Client: How does a nanobody hold on to a surface where acidic and basic side chains lie among small hydrophobic patches? My target is an integrase DNA-binding domain-containing protein from Methylobacterium oxalidis, possibly just one domain of it.

Target sequence: MAQRPHPFVIDIKPAWHTPGRYTYSVGRIGKPKSYSAQTFATFSEARLAAQAELNELITAWERDSA

Starting nanobody: QVQLQESGGGLVQPGGSLRLSCAASGFTFSNSIMRWYRQAPGEEREFVAFIGTNGGYTNYADSVKGRFTISRDNGKNTLYLQMNSLKPEDTAVYFCVATDYDLNVSWGQGTQVTVSS

The predicted pose of the binder on its target:
Amino acid sequence: MAQRPHPFVIDIKPAWHTPGRYTYSVGRIGKPKSYSAQTFATFSEARLAAQAELNELITAWERDSA
Amino acid sequence: QVQLQESGGGLVQPGGSLRLSCAASGFTFSNSIMRWYRQAPGEEREFVAFIGTNGGYTNYADSVKGRFTISRDNGKNTLYLQMNSLKPEDTAVYFCVATDYDLNVSWGQGTQVTVSS
């Protein structure tokens, strides 16, 4: 199902300070990235947390755009 | 202007409980995701807990899962952290943090929690 365009991007990366764990960041074009500071044991857990934050931001963004 | 003011910190014995509050003003609280961070002397800030805009999604650092509960009351523009089974390693300044959909991040001044016998 096609989603309305939104300005956010997410990225999941290995955690630099915590080998074997993953972290995520959220970005918006023209803005510094927002980092979770949280680490996760797996890529999938990091992705689900990133998606949850993304959904919250999209909801707030759509609310103000209406 | 954005204001976040934490309260409820103090001195407590190991095994005790505290409830932190964060009063928010100057922005649409219900449109912001909220977090608690903490910082012990000489250490980097540490993520504690996350709550979504309506309180339906929460997530916690492994070190506090099962002991801490984040909540919010959008009618009162207030974020909460219930801390149970406190340990000396929970000693820190606790910060309330708001992120809006523009990715602007706002920090409170912090409240000191000290867990000591």
């Amino acid at each position: 199902m096609a989603q309305r365009p939104h300005p956010f991007v997410i990225d999941i990366k290995p955690a630099w300070h915590t080998p074997g764990r993953y972290t995520y960041s959220v970005g918006r074009i023209g803005k510094p990235k927002s980092y979770s500071a949280q680490t996760f044991a797996t890529f999938s857990e990091a992705r689900l947390a990133a998606q949850a934050e993304l959904n919250e931001l999209i909801t707030a963004w759509e609310r103000d755009s209406a | 202007q954005v204001q976040l003011q934490e309260s409820g910190g103090g001195l407590v014995q190991p095994g005790g409980s505290l409830r932190l509050s964060c009063a928010a003003s100057g922005f649409t609280f219900s449109n912001s995701i909220m977090r608690w961070y903490r910082q012990a002397p000489g250490e980097e800030r540490e993520f504690v807990a996350f709550i979504g805009t309506n309180g339906g999604y929460t997530n916690y650092a492994d070190s506090v899962k099962g002991r801490f509960t984040i909540s919010r009351d959008n009618g009162k523009n207030t974020l909460y952290l219930q801390m149970n089974s406190l340990k000396p390693e929970d000693t820190a300044v606790y910060f309330c943090v708001a992120t809006d959909y523009d990715l602007n991040v706002s920090w409170g001044q912090g409240t000191q929690v000290t867990v000591s016998s």

Consultant: Covering a charge strips away water, so a binder has to balance that cost against packing and polar pairing. Every structure and binding verdict here comes from computation, not experiment. Numbering runs sequentially along each chain, without an antibody scheme. Each trial alters the template, meaning the best design so far.

Client: What does Arg35Met do in the binder's CDR1?

Consultant: It is predicted to bind far more weakly. Arg35 forms a salt bridge with target Glu53 and a hydrogen bond to target Tyr24. Methionine cannot supply that chemistry, which may be why the variant has no reliable docked structure.

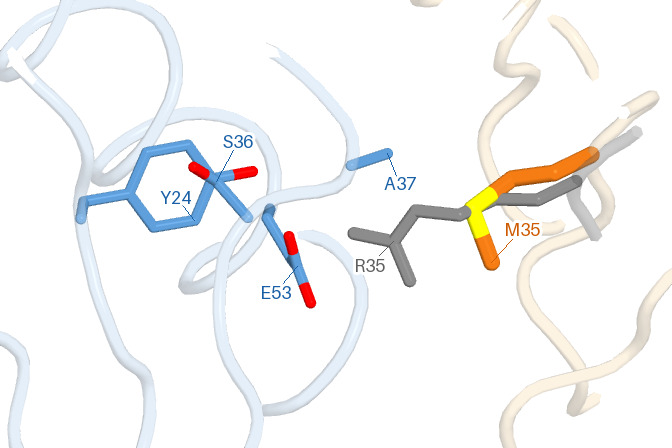
Arg35Met is shown with the old side chain in gray, the new in orange, and target Tyr24, Ser36, Ala37 and Glu53 in blue. Dashes in these pictures mark polar contacts in a single prediction; some don't hold up in repeat predictions, and the text doesn't count them.

Client: And Gly52Trp, in CDR2?

Consultant: That replacement is predicted to impair binding severely. Gly52 only grazes target Glu56, and with tryptophan no convincing complex emerges. There is probably too little room for a large ring beside the target helix.

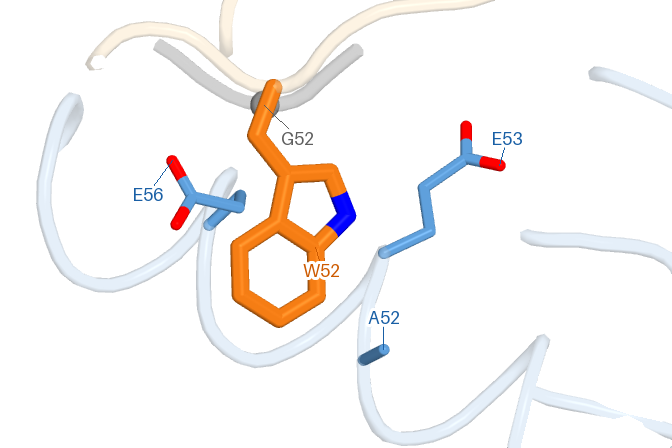
Gly52Trp is shown with target Ala52, Glu53 and Glu56.

Client: What about Asp102Glu, in CDR3?

Consultant: It is predicted to bind more tightly, and becomes the template. Asp102 forms salt bridges with target Arg28 and Lys31, whereas the longer glutamate hardly reaches either. Binder Tyr37 gains a hydrogen bond to the backbone of target Ser36, but binder Phe47 and Asn59 lose contacts with target Ala37 and Gln38, respectively. These changes do not readily explain the gain.

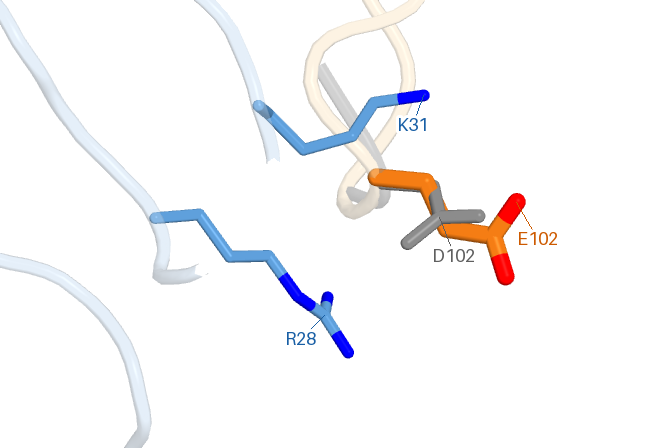
Asp102Glu appears beside target Arg28 and Lys31.

Client: How does Gly52Tyr fare?

Consultant: Predicted binding is much weaker. As with tryptophan, glycine's light touch on target Glu56 gives way to a complex that cannot be placed with confidence. Both aromatic replacements suggest crowding.

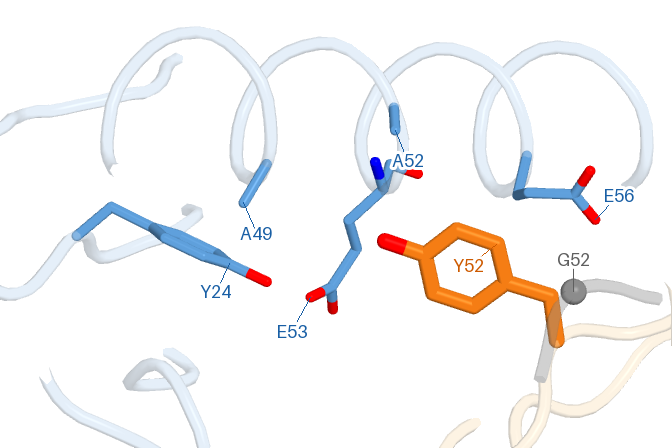
Gly52Tyr is drawn with target Tyr24, Ala49, Ala52, Glu53 and Glu56.

Client: What happens with Leu103Pro, in CDR3?

Consultant: Predicted binding is about unchanged, so the template keeps leucine. Leu103 rests against target Val26, Gly27, Arg28 and Leu57, while proline meets Lys31 instead. Binder Tyr101 picks up target Phe8 and Leu57, and binder Asn31 bonds to target Asp64, perhaps compensating.

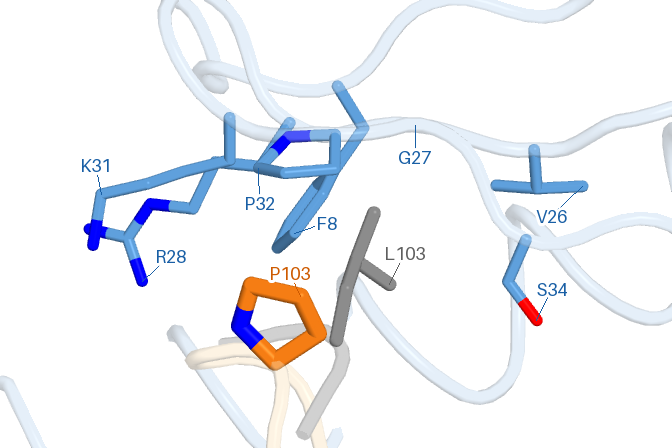
Leu103Pro is shown amid target Phe8, Val26, Gly27, Arg28 and Lys31.

Client: And Phe50Leu, in CDR2?

Consultant: This variant is predicted to bind more weakly. The Phe50 ring lies against target Glu53, which leucine scarcely touches. Despite added packing on target Ala37, binder Arg35, Tyr37 and Asp62 lose polar links to target Tyr24, Ser36 and Arg21, respectively. The broad ring may help seat this whole face.

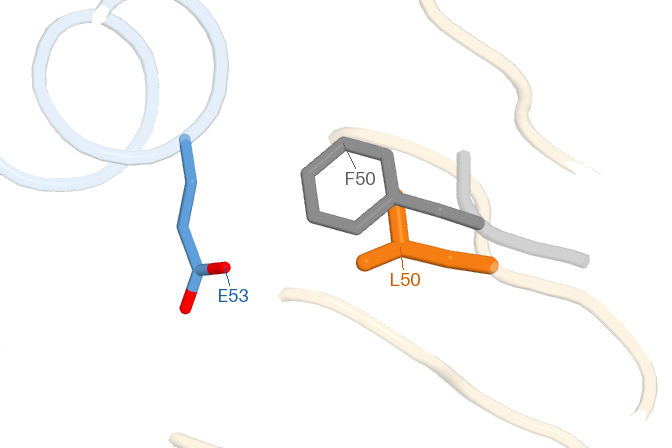
Phe50Leu appears next to target Glu53.

Client: What does Leu103Phe do?

Consultant: It is predicted to impair binding greatly. Phenylalanine keeps leucine's partners and adds target Phe8, Lys31 and Ser34, while binder Tyr37 loses its bond to target Ser36. The contacts do not explain so large a drop, although the bulkier ring might strain the fit. Touching more residues need not mean fitting better.

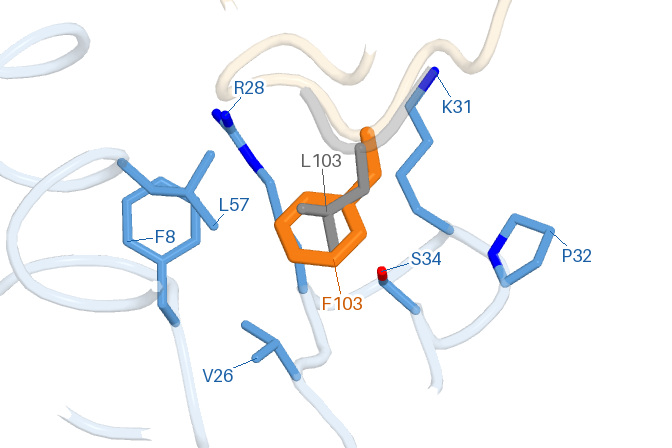
Leu103Phe is drawn among target Phe8, Val26, Arg28, Lys31, Ser34 and Leu57.

Client: And Leu103Gly?

Consultant: Weaker binding is predicted. Leucine's packing disappears, leaving faint contact with target Arg28 and Lys31, and binder Ser30 loses its backbone bond to target Arg63. Unlike proline, glycine brings no compensating contacts, and it may loosen the loop.

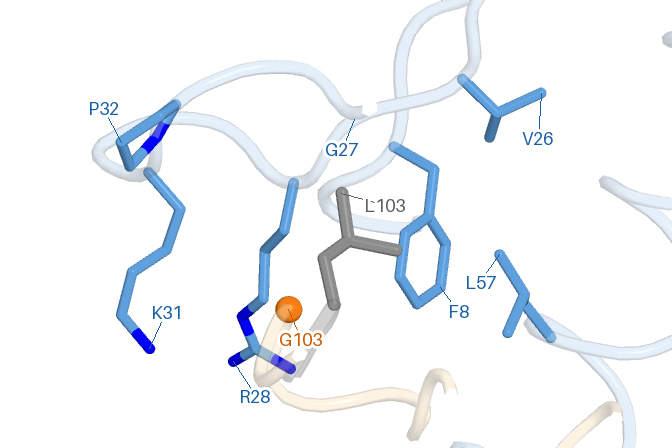
Leu103Gly is shown with target Val26, Gly27, Arg28, Lys31 and Leu57.

Client: How about Asn31Ser/Ile33Val/Tyr57Asn/Glu102Asp, spanning all three CDRs?

Consultant: Together they are predicted to impair binding. Ser31 keeps a hydrogen bond to target Arg63 but no longer covers Ala60, and Val33 retains target Glu56 but gives up Glu53. Asn57 trades packing on target Ala52 for a bond to Glu56, while Asp102 pairs with target Arg28. Binder Leu103 also leaves target Leu57. Lost packing may outweigh the new polar contacts, but no single replacement can be blamed.

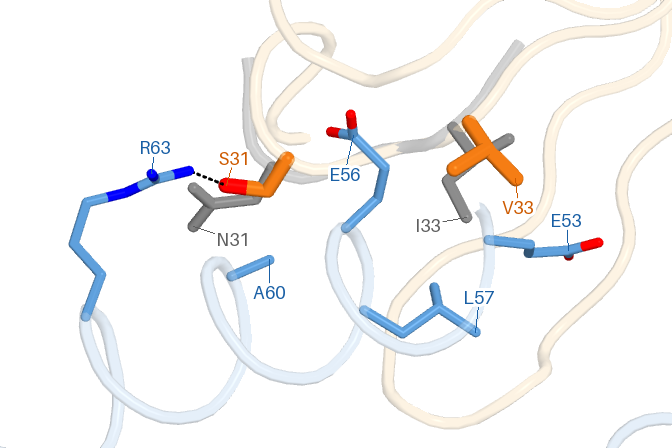
Ile33Val and Asn31Ser appear with target Glu53, Glu56, Leu57, Ala60 and Arg63.

Client: What comes of Arg35Ser?

Consultant: It is predicted to bind much more weakly. Arginine's contacts with target Tyr24, Ser36 and Glu53 give way to no dependable arrangement. Neither methionine nor small, polar serine substitutes, suggesting a need for positive charge with long reach.

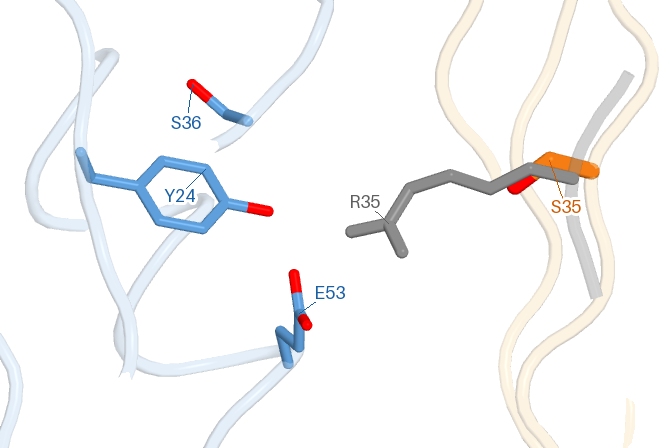
Arg35Ser is drawn beside target Tyr24, Ser36 and Glu53.

Client: And Asn31Met, in CDR1?

Consultant: Predicted binding stays much the same, and so the template stands. Asn31 touches target Ala60 and hydrogen-bonds to Arg63, whereas methionine lies across target Ala60, Arg63 and Asp64. Wider packing seems to offset the lost bond.

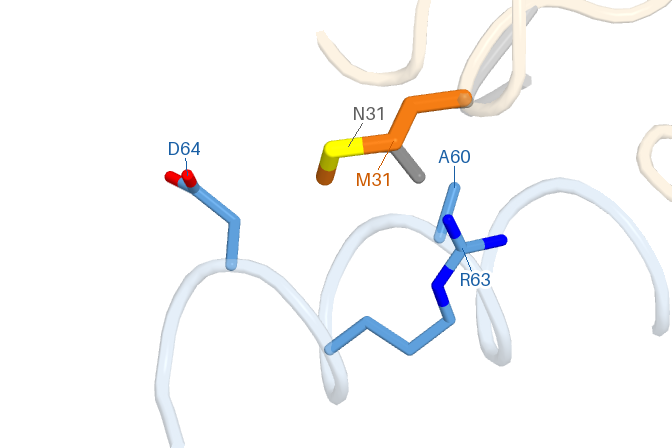
Asn31Met is shown with target Ala60, Arg63 and Asp64.

Client: What about Thr53Leu, in CDR2?

Consultant: It is predicted to improve binding, and is carried forward. Threonine's side-chain hydrogen bond to target Glu56 goes, but the backbone bond stays, and leucine nestles against target Glu56, Thr59 and Ala60. Binder Asn31 also gains a bond to the backbone of target Ala60. The methyl groups on this stretch of helix plausibly suit a larger nonpolar neighbor.

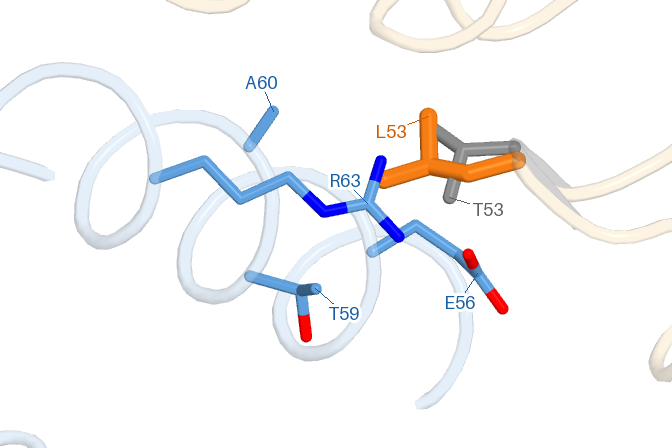
Thr53Leu appears alongside target Glu56, Thr59, Ala60 and Arg63.

Client: How does the trial of Gly56Arg/Asp100Gly/Tyr101Asp/Val105Ser, in CDR2 and CDR3, turn out?

Consultant: The combination is predicted to bind more tightly and becomes the template. Binder positions 56 and 105 make no lasting target contact before or after, and 100 still only brushes target Leu57. Asp101 keeps tyrosine's backbone bond to target Arg28 and its packing on Ala60, Trp61 and Asp64. It adds a salt bridge to Arg28, although a hydrogen bond to Asp64 gives way to a close approach of like charges. Binder Glu102 now pairs with target Lys31, and binder Leu103 reaches target Phe8. Better charge matching is plausible, but the credit belongs to the group.

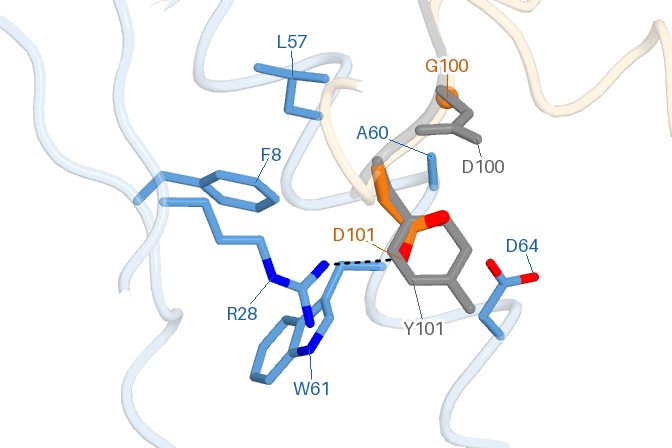
Tyr101Asp and Asp100Gly are drawn with target Phe8, Arg28, Leu57, Ala60, Trp61 and Asp64.

Client: And Ile33Phe/Phe50Asp/Gly100Ser/Asp101Tyr?

Consultant: Far weaker binding is predicted, with no trustworthy complex. In the template, Ile33 and Phe50 both press on target Glu53, Gly100 skims target Leu57, and Asp101 pairs with target Arg28. Crowding at 33, repulsion between Asp50 and target Glu53, or the lost salt bridge could each contribute; this trial cannot separate them.

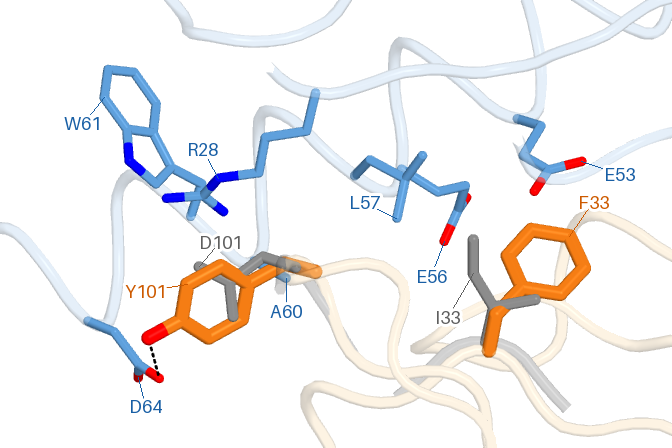
Asp101Tyr and Ile33Phe are shown with target Arg28, Glu53, Glu56, Leu57, Trp61 and Asp64.

Client: What does Asn54Asp do in CDR2?

Consultant: It leaves predicted binding essentially level and is not kept. Asn54 has no stable partner, while aspartate forms a salt bridge with target Arg63. However, binder Asn31 loses its bond to that same arginine, so the target may simply be exchanging partners.

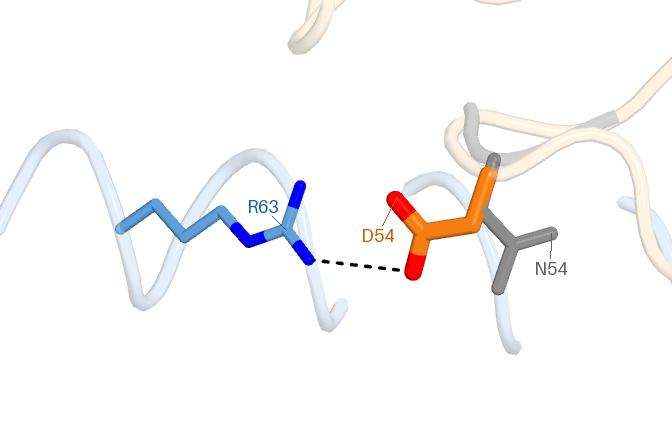
Asn54Asp appears beside target Arg63.

Client: And Glu102His?

Consultant: The variant is predicted to bind about as tightly, so glutamate stays. Histidine leans on target Arg28, replacing salt bridges to Arg28 and Lys31. Those bridges may yield little net benefit once the cost of shedding water is paid.

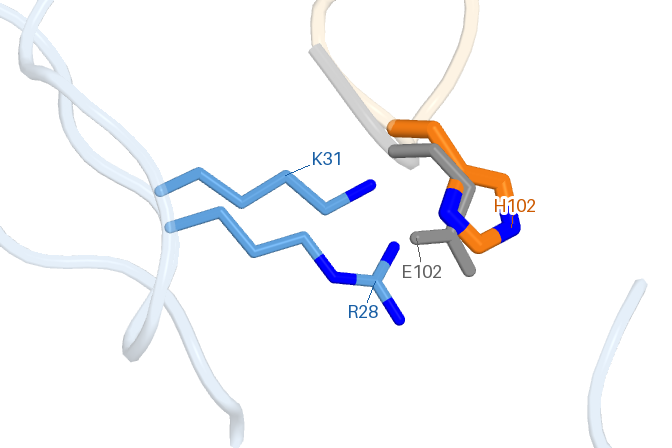
Glu102His is drawn with target Arg28 and Lys31.

Client: What about Ser30Gly/Asn31Lys/Gly52Glu/Glu102Tyr?

Consultant: These are predicted to impair binding sharply, leaving no credible docking. In the template, Ser30 and Asn31 bond to target Arg63, Asn31 also engages target Ala60 and Asp64, and Glu102 pairs with target Arg28 and Lys31. The new lysine could repel target Arg63, and Glu52 could crowd or repel target Glu56, but neither effect is isolated.

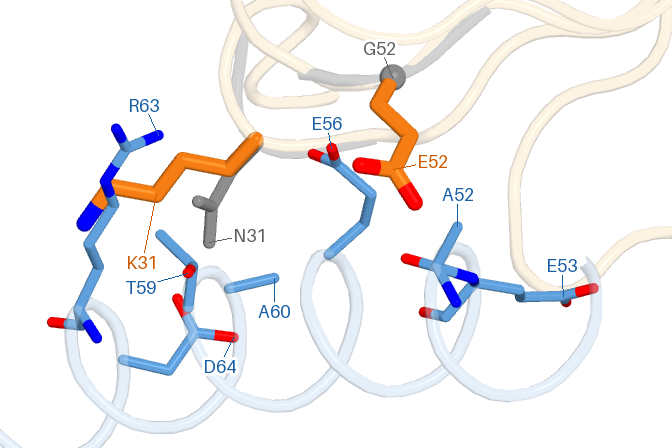
Asn31Lys and Gly52Glu are laid onto the template's pose, near target Ala52, Glu53, Glu56, Ala60, Arg63 and Asp64.

Client: Which design comes out best overall?

Consultant: The one carrying Thr53Leu/Gly56Arg/Asp100Gly/Tyr101Asp/Asp102Glu/Val105Ser. It is predicted to bind far more tightly than the starting nanobody, with a confidently modelled interface.

Its sequence is: QVQLQESGGGLVQPGGSLRLSCAASGFTFSNSIMRWYRQAPGEEREFVAFIGLNGRYTNYADSVKGRFTISRDNGKNTLYLQMNSLKPEDTAVYFCVATGDELNSSWGQGTQVTVSS

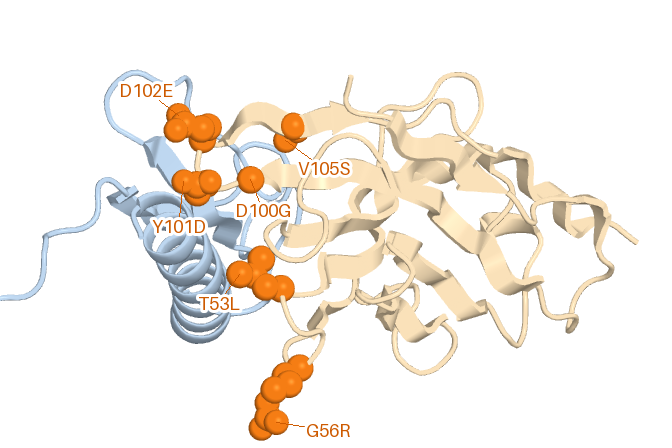
The final complex shows the target in pale blue and the binder in pale orange, with side chains that differ from the start as orange spheres.

Client: So what does this target want from a binder?

Consultant: Along the target helix, the predictions favor binder Arg35 pairing with target Glu53, an aromatic Phe50 against that same glutamate, and nonpolar Leu53 over target Thr59 and Ala60. Binder Ile33 adds packing, while Ser30 and Asn31 hydrogen-bond to target Arg63. Framework Tyr37, Phe47, Tyr60 and Asp62 engage the target's loops, although no trial replaces them.

In CDR3, the predictions favor a medium-sized nonpolar residue at 103, with proline doing about as well as leucine. Acidic 101 and 102 face target Arg28 and Lys31, but Asp101 is supported only as part of a group, and histidine serves comparably at 102.

The predictions argue against removing the charge at binder position 35, replacing Gly52 with a bulky ring, trimming Phe50 to leucine, or putting glycine or phenylalanine at 103. An extra contact or salt bridge is best judged alongside what it displaces.